# Minibinder mutations at the interface with prophage pi2 protein 40

Target, prophage pi2 protein 40: MEKTILISGKEVRLKNTGSFALRYKEQFGKNPISEIMGMIEVFKDMDIDSISPELDLGDLKKIDFDVFYNVTWTMAKTADKSIVSPLDWLDEFDEFPIIDILPEVMDMLIQSFTSTIQSKKNMNHPAMKR

Starting binder: SEEEMIEIFGALFKVLIELLRIVIILIKIAQRGGESTEEDERERREAVRRLRKYLIILKELVKEFEESQ

Predicted starting complex, target first:
């Protein structure tokens, strides 16, 4: 799956293939699925009432947001092998608006799961109902 | 089921987006020496409201998933 997005006025190609987890682990030494699943565990136990506008940065330090920069770099590197190391790459942008980038990157991951499920549904049921 | 996992991931990503919004707002305030603007406070309140909503949804989806095991 491929798409091109704009980051600080530059076109960035993103590609997600079956190699995603291995390329991520090769560069960052971590399993990206385990990191994401660990976040679910943090939020599953989080007290809703403890979330307030006065929430300070110390309370958020338990959440490692680096995974989202790393996912973006991994998809960019997969699309374009000339992409340099993660920090050197991030320095090429005047701004790296992760808030705007994250939905695009996560949509690529979710769409891969959706396509698999939709194909499975079509084989088992929905076409036959119509 | 796969559908339940897709819903859980969708809710998780919405929670994460709102958390990132809050973090960015807090960093901006810190960079200005702790002075927040009315717009900063409004944006933070709205992000917190959405965060609470999506977190409730996420917890319900995870509970339903665990009960279906």
């Amino acid at each position: 799956m491929e798409k091109t997005i704009l980051i600080s006025g530059k076109e960035v190609r993103l590609k997600n293939t079956g190699s995603f987890a291995l390329r991520y682990k090769e560069q960052f030494g971590k399993n990206p699925i385990s990191e994401i699943m660990g976040m679910i565990e943090v939020f599953k136990d989080m007290d809703i009432d403890s979330i307030s506008p006065e929430l300070d940065l110390g309370d958020l330090k338990k959440i490692d947001f680096d995974v989202f920069y790393n996912v973006t770099w991994t998809m960019a590197k997969t699309a374009d092998k000339s992409i340099v190391s993660p920090l050197d790459w991030l320095d090429e942008f005047d701004e790296f608006p992760i808030i705007d980038i994250l939905p695009e990157v996560m949509d690529m991951l979710i769409q891969s799961f959706t396509s698999t499920i939709q194909s499975k549904k079509n084989m088992n049921h929905p076409a036959m109902k119509r | 089921s796969e559908e339940e996992m897709i819903e859980i991931f969708g809710a998780l990503f919405k929670v994460l987006i709102e958390l990132l919004r809050i973090v960015i707002i807090l960093i901006k305030i810190a960079q200005r020496g702790g002075e927040s603007t009315e717009e900063d406070e409004r944006e933070r309140r709205e992000a917190v409201r959405r965060l609470r909503k999506y977190l409730i949804i996420l917890k319900e989806l995870v509970k339903e998933f665990e009960e279906s095991q």

Nothing was measured in a laboratory; every structure and every effect reported here was a computed prediction.

## The interface rim and the middle of helix 1

Step 1 changed binder Glu2 to Val and Arg44 to Tyr, and predicted affinity was essentially unchanged. At the start of helix 1, Val2 still lay against target Ile117 but could not keep the salt bridge to Lys120. On helix 2, Tyr44 hydrogen-bonded to the target backbone at Ser52 instead of Pro53. The starting design remained the parent.

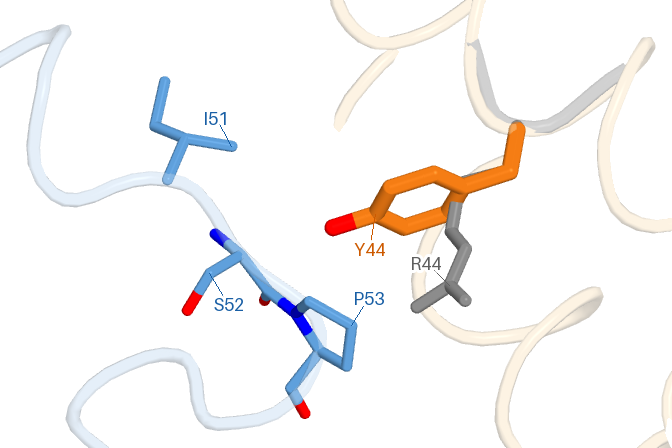
Arg44 to Tyr near target Ile51, Ser52 and Pro53, with the old side chain gray, the new one orange and target residues blue. Dashes in these pictures mark polar contacts in a single prediction; some don't hold up in repeat predictions, and the text doesn't count them.

In step 2, Leu12 to Phe in helix 1 was expected to enhance affinity. Leucine had contacted target Ile40 and Phe43, and the aromatic ring extended that reach to Ile36, Met39 and Phe68. The larger side chain probably filled this hydrophobic pocket more completely. The variant became the parent.

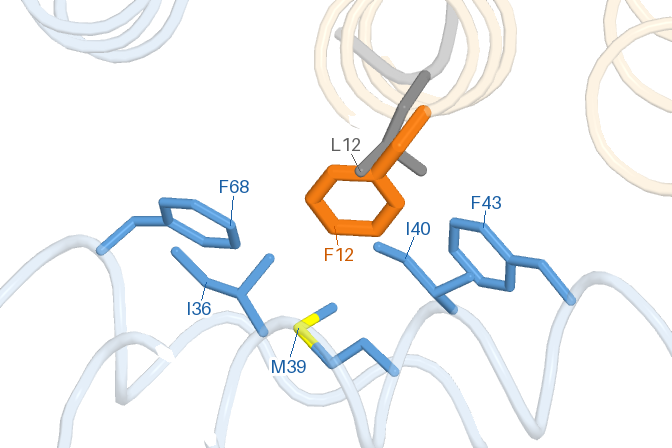
Leu12 to Phe among target Ile36, Met39, Ile40, Phe43 and Phe68.

Step 3 combined Glu3 to Thr with Phe13 to Leu, and predicted affinity decreased sharply. Binder Glu3 had made no consistent contact in the parent, whereas Phe13 had rested on target Met106, Leu109 and Ile110. The variant could not be placed reliably on the target, leaving the cause uncertain, and it was discarded.

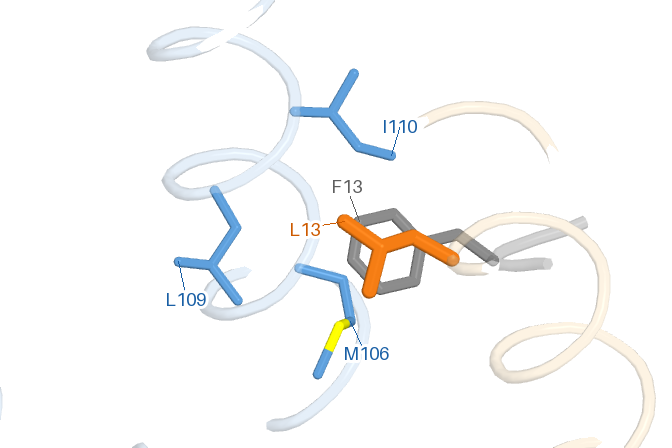
Phe13 to Leu beside target Met106, Leu109 and Ile110.

Leu19 to Thr, in step 4, came out about level in the prediction and was not kept. Leucine had leaned on target Phe43, while threonine only grazed Phe43, Leu60, Ile63 and Phe65. This helix 1 position apparently tolerated a small, uncharged polar residue.

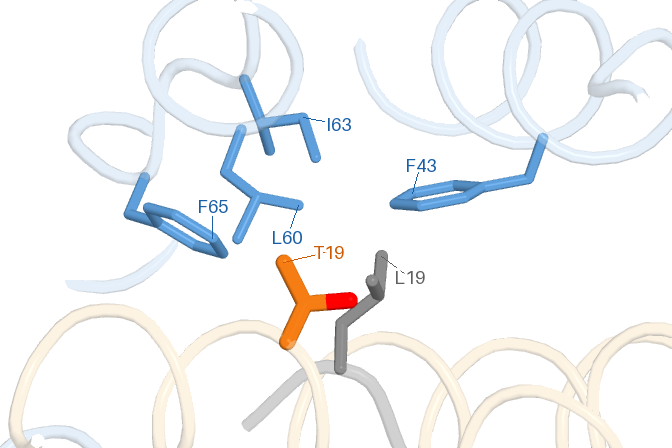
Leu19 to Thr near target Phe43, Leu60, Ile63 and Phe65.

Step 5 paired Ile8 to Val with Phe12 to Gln and was expected to reduce affinity greatly. Binder Ile8 had touched target Ile40, part of the pocket occupied by the binder's Phe12. No dependable arrangement of the complex emerged. Placing a polar amide in that hydrophobic pocket was a plausible cause, although it was not tested alone. Both mutations were dropped.

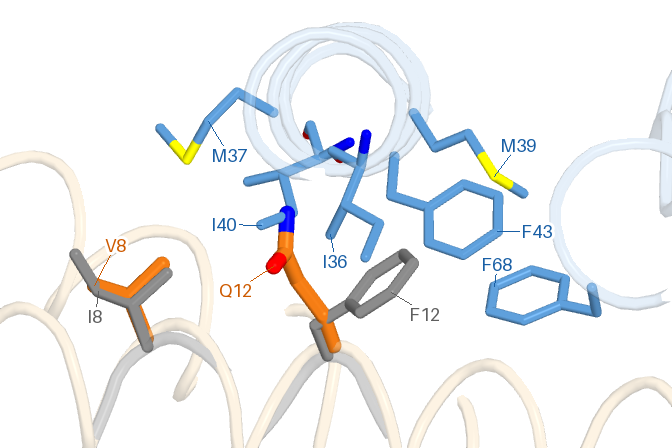
Phe12 to Gln and Ile8 to Val, overlaid on the parent complex, with target Ile36, Ile40, Phe43 and Phe68.

## Helix 2 and the neighboring stretch of helix 1

With Leu26 to Ala and Lys59 to Arg in step 6, predicted affinity decreased. Alanine gave up the leucine's contacts with target Asp56 and Leu57, while arginine preserved the lysine's hydrogen bonds to the target backbone at Lys44 and Met46. Elsewhere, binder Phe12 separated from target Phe68. Lost packing seemed the likelier explanation, and the parent was retained.

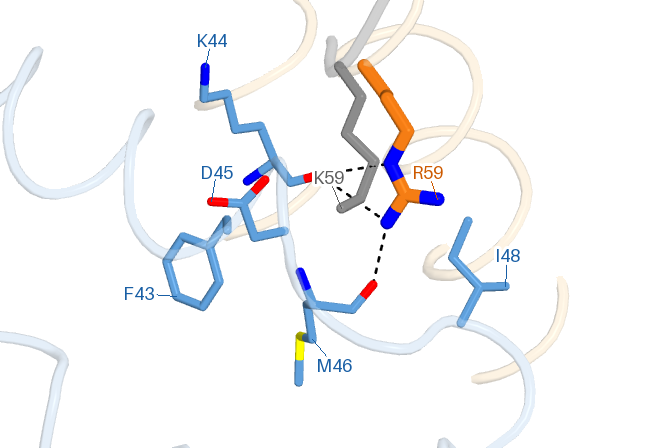
Lys59 to Arg beside target Lys44, Met46 and Ile48.

Step 7, Leu51 to Tyr in helix 2, came out behind in the prediction and was set aside. The side chain switched from target Ile51 to target Leu55, and binder Phe12, Leu16 and Leu26 lost contact with target Phe68, Phe43 and Leu57, respectively. The bulkier ring may have disturbed the fit well beyond its own site.

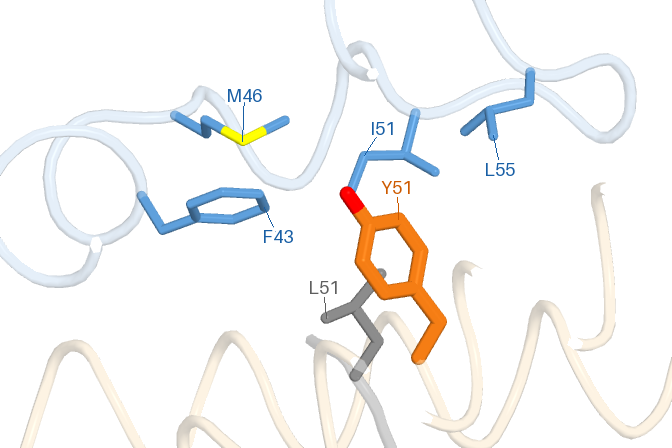
Binder Leu51 to Tyr near target Phe43, Met46, Ile51 and Leu55.

Step 8 introduced Ile17 to Tyr and Val23 to Ala in helix 1, and predicted affinity increased. Ile17 had lacked a stable partner, but tyrosine reached target Ile99 and Pro103. Ala23 only brushed target Leu60, against which valine had packed. Aromatic rings sit well against proline, so the new contact may have outweighed that loss, though the mutations were not separated. Both were carried forward.

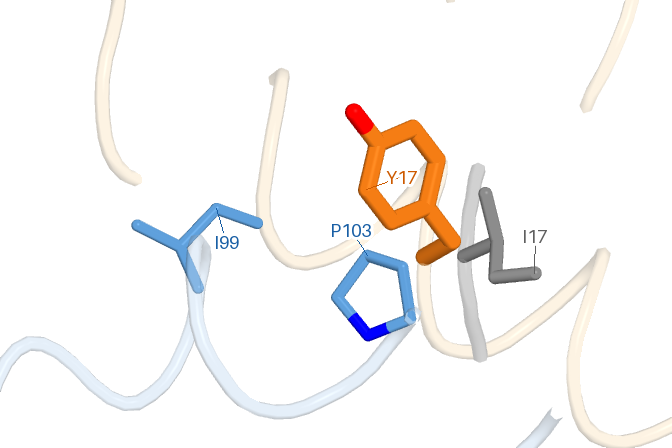
Ile17 to Tyr beside target Ile99 and Pro103.

In step 9, Leu19 to Tyr with Val62 to Gln came out far behind in the prediction. Tyr19 touched more of the target and hydrogen-bonded to its backbone at Asp56 and Leu60, yet binder Phe12 and Leu16 lost target Phe68 and Phe65, respectively. Gln62 also gave up the valine's contact with target Lys44. The added contacts may have come at the expense of the central fit, and neither mutation was kept.

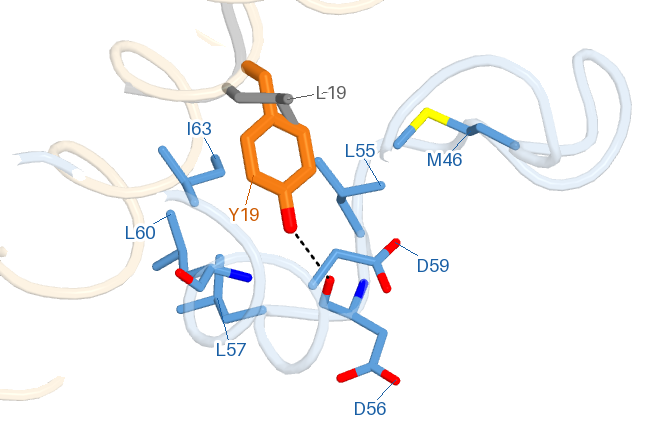
Leu19 to Tyr among target Met46, Leu55, Asp56, Asp59, Leu60 and Ile63.

Step 10 changed Phe13 to Thr and Lys59 to Met, which together were expected to reduce affinity. Thr13 still met target Met106 but no longer Ile110. Methionine, lacking a side-chain donor, could not replace the lysine's hydrogen bonds to the target backbone at Lys44 and Met46. Either loss could have mattered, and the parent stood.

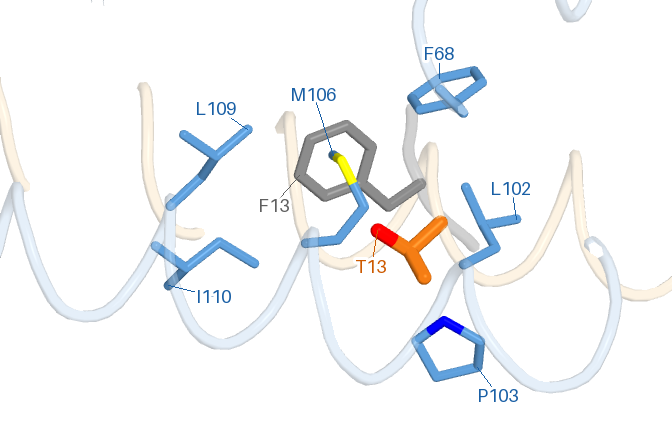
Phe13 to Thr near target Leu102, Met106 and Ile110.

## The binder's N-terminal end and the surface around target Phe43

Glu2 to Arg and Gly10 to Lys, in step 11, came out ahead in the prediction and entered the parent. Arg2 stayed on target Ile117 without the former salt bridge to Lys120. Lys10 lay against target Ile110, which glycine had scarcely reached. Lysine's aliphatic stem and greater helix propensity could both have helped, but its share was not isolated.

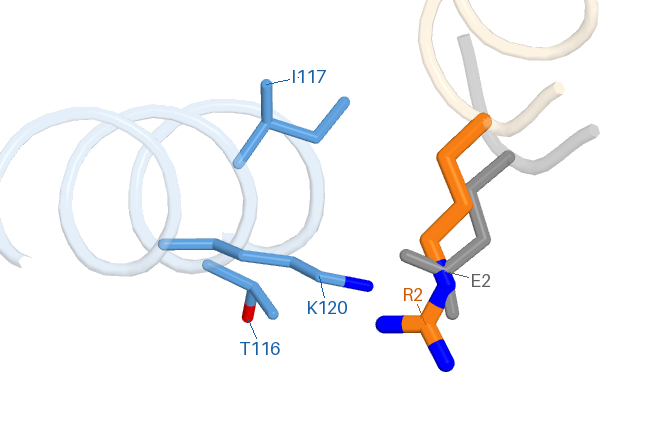
Glu2 to Arg near target Thr116, Ile117 and Lys120.

Step 12 combined Tyr17 to Met with Leu55 to Trp, and predicted affinity decreased steeply. Both positions kept their partners, with Met17 adding target Leu102 and Trp55 adding target Lys44. However, binder Ile8 lost target Ile40 and binder Phe12 lost target Phe68. The large indole on helix 2 may have displaced helix 1, or the tyrosine ring may have been needed. The pair was rejected.

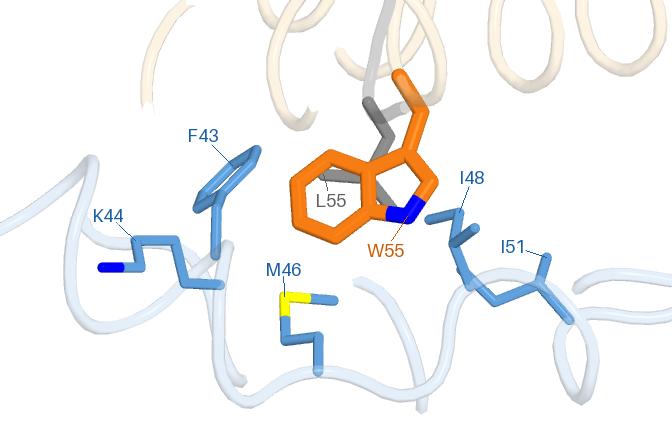
Binder Leu55 to Trp beside target Phe43, Lys44 and Ile48.

In step 13, Arg2 to Glu and Ile6 to Glu were expected to reduce affinity greatly. Position 2 shifted from target Ile117 to Gln118. Binder Ile6 had packed against target Phe113 and Ile117, whereas Glu6 merely skimmed Ile110 and Thr114. Because earlier parents had carried Glu2, a charge facing the hydrophobic patch at position 6 was the stronger suspect. The parent was unchanged.

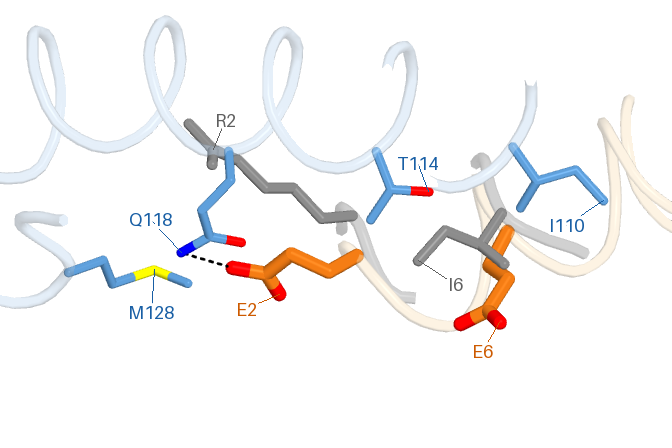
Arg2 to Glu and Ile6 to Glu, with the parent overlaid on the new complex, near target Ile110, Thr114 and Gln118.

Step 14, Leu19 to Lys alone, came out far behind in the prediction and was discarded. Lysine formed a salt bridge with target Asp59 but left Ile63, and binder Phe12 again lost target Phe68. The salt bridge probably did not repay the cost of fitting a long, charged side chain among target Phe43, Met46 and Leu60. With the threonine and tyrosine variants, this suggested that position 19 suited compact, uncharged residues.

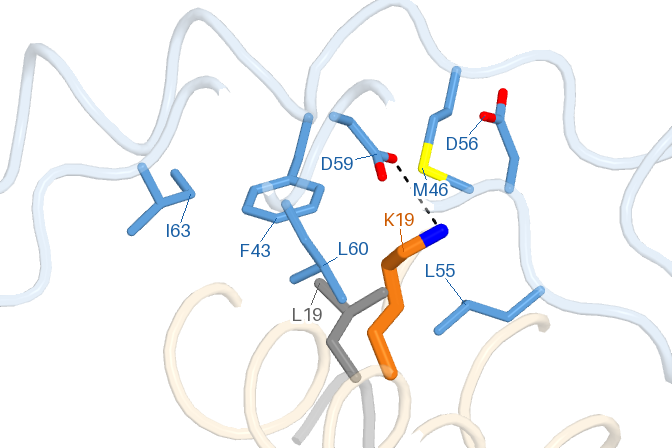
Leu19 to Lys among target Phe43, Met46, Asp59, Leu60 and Ile63.

## The hydrophobic face of helix 1

Step 15 changed Ile6 to Met and Ile8 to Val, and predicted affinity decreased. Met6 kept target Phe113 but exchanged Ile117 for Ile110 and Thr114, while Val8 still touched target Ile40. Binder Met5 and Phe12 lost target Met37 and Phe68, respectively. Both mutations preserved hydrophobicity, so side-chain shape appeared to matter too. Neither was retained.

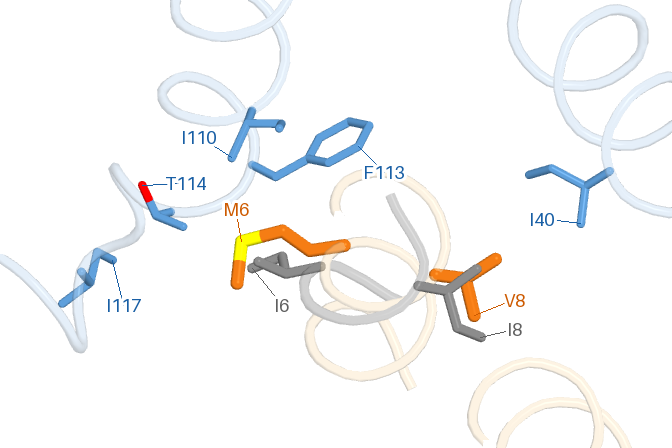
Ile6 to Met and Ile8 to Val near target Ile40, Ile110, Phe113 and Ile117.

For Phe9 to Val with Phe13 to Met, in step 16, the decrease in predicted affinity was large. Binder Phe9 had spanned target Ile36, Met37 and Ile40 on one side and Phe113 on the other, and valine reached only Phe113. Met13 kept target Met106 but traded Leu102 and Pro103 for Phe68 and Leu109. Removing the bridging ring at position 9 was a likely contributor, and the variant was dropped.

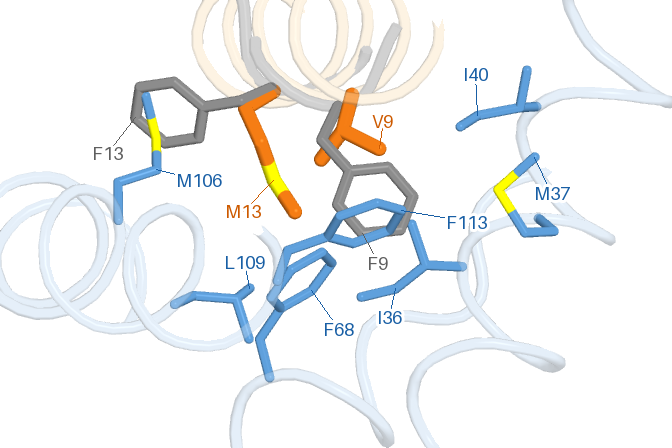
Phe9 to Val and Phe13 to Met among target Ile36, Met37, Ile40, Phe68, Met106 and Phe113.

In step 17, Leu16 to Ser was expected to enhance affinity, and the variant became the parent. Leucine had contacted target Phe43, Phe65, Phe68 and Leu102, of which serine kept only Phe68, while binder Leu19 gained target Phe65. The contacts did not readily explain the gain, although a smaller residue might have relieved crowding.

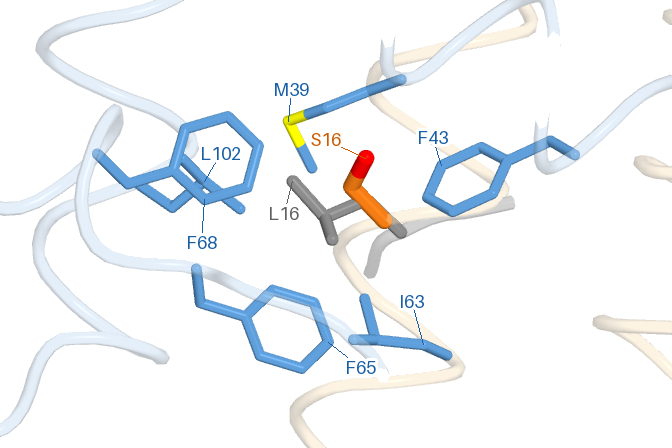
Leu16 to Ser among target Phe43, Phe65, Phe68 and Leu102.

Step 18 paired Phe13 to Thr with Val62 to Ile and came out ahead in the prediction. Thr13 kept target Met106, gained Leu102 and gave up Phe68 and Ile110. Neighboring binder rings appeared to compensate, with Phe9 reaching target Ile110 and Phe12 reaching target Met106. On helix 2, Ile62 contacted target Ile40 as well as Lys44. Thr13 had fared differently in step 10, with another partner mutation and another parent, so its own effect remained unresolved. Both mutations were kept.

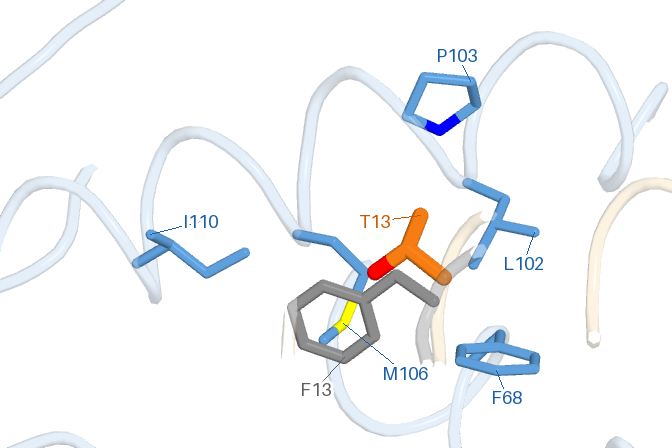
Phe13 to Thr near target Phe68, Leu102, Met106 and Ile110.

## The interface as a whole

The step 18 design was the best overall and came out far ahead of the start in the prediction, with a confidently modelled interface. It carried Glu2 to Arg, Gly10 to Lys, Leu12 to Phe, Phe13 to Thr, Leu16 to Ser, Ile17 to Tyr, Val23 to Ala and Val62 to Ile.

Final binder: SREEMIEIFKAFTKVSYELLRIAIILIKIAQRGGESTEEDERERREAVRRLRKYLIILKELIKEFEESQ

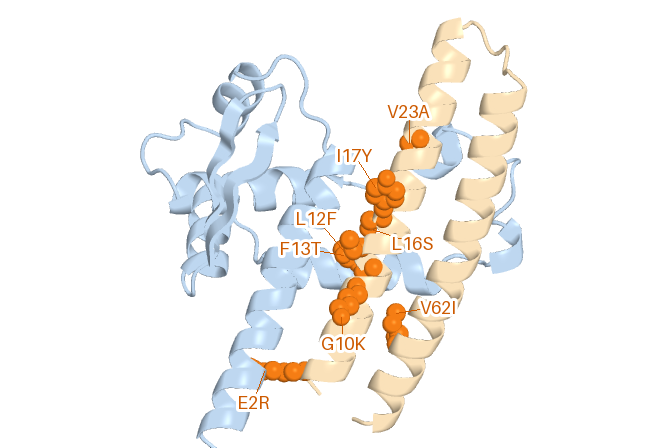
The final complex, with the target pale blue, the binder pale orange and side chains that differ from the start as orange spheres.

The predictions favored a largely hydrophobic helix 1, with aromatic residues at binder positions 9 and 12 covering target Ile36, Ile40, Phe43, Phe68 and Phe113. Isoleucines at binder positions 6 and 8 flanked this core. Position 16 did better with serine than leucine, and position 19 accepted leucine or threonine. Lys10 against target Ile110, Thr13 against target Met106 and Tyr17 against target Ile99 and Pro103 were also favored, though only within paired mutations.

On helix 2, the favored designs kept leucines at positions 51 and 55, a hydrogen-bond donor at 59 for the target backbone, and a branched hydrophobic residue at 62.

The predictions argued against tyrosine at binder position 51 and lysine at 19. On the weaker evidence of paired mutations, they also disfavored polar or charged residues at 6 and 12, smaller ones at 9 and 26, and large rings at 19 and 55. Many variants that fell behind gained local contacts while binder Phe12 lost target Phe68, so the predictions appeared to favor preserving that central fit over adding contacts around it.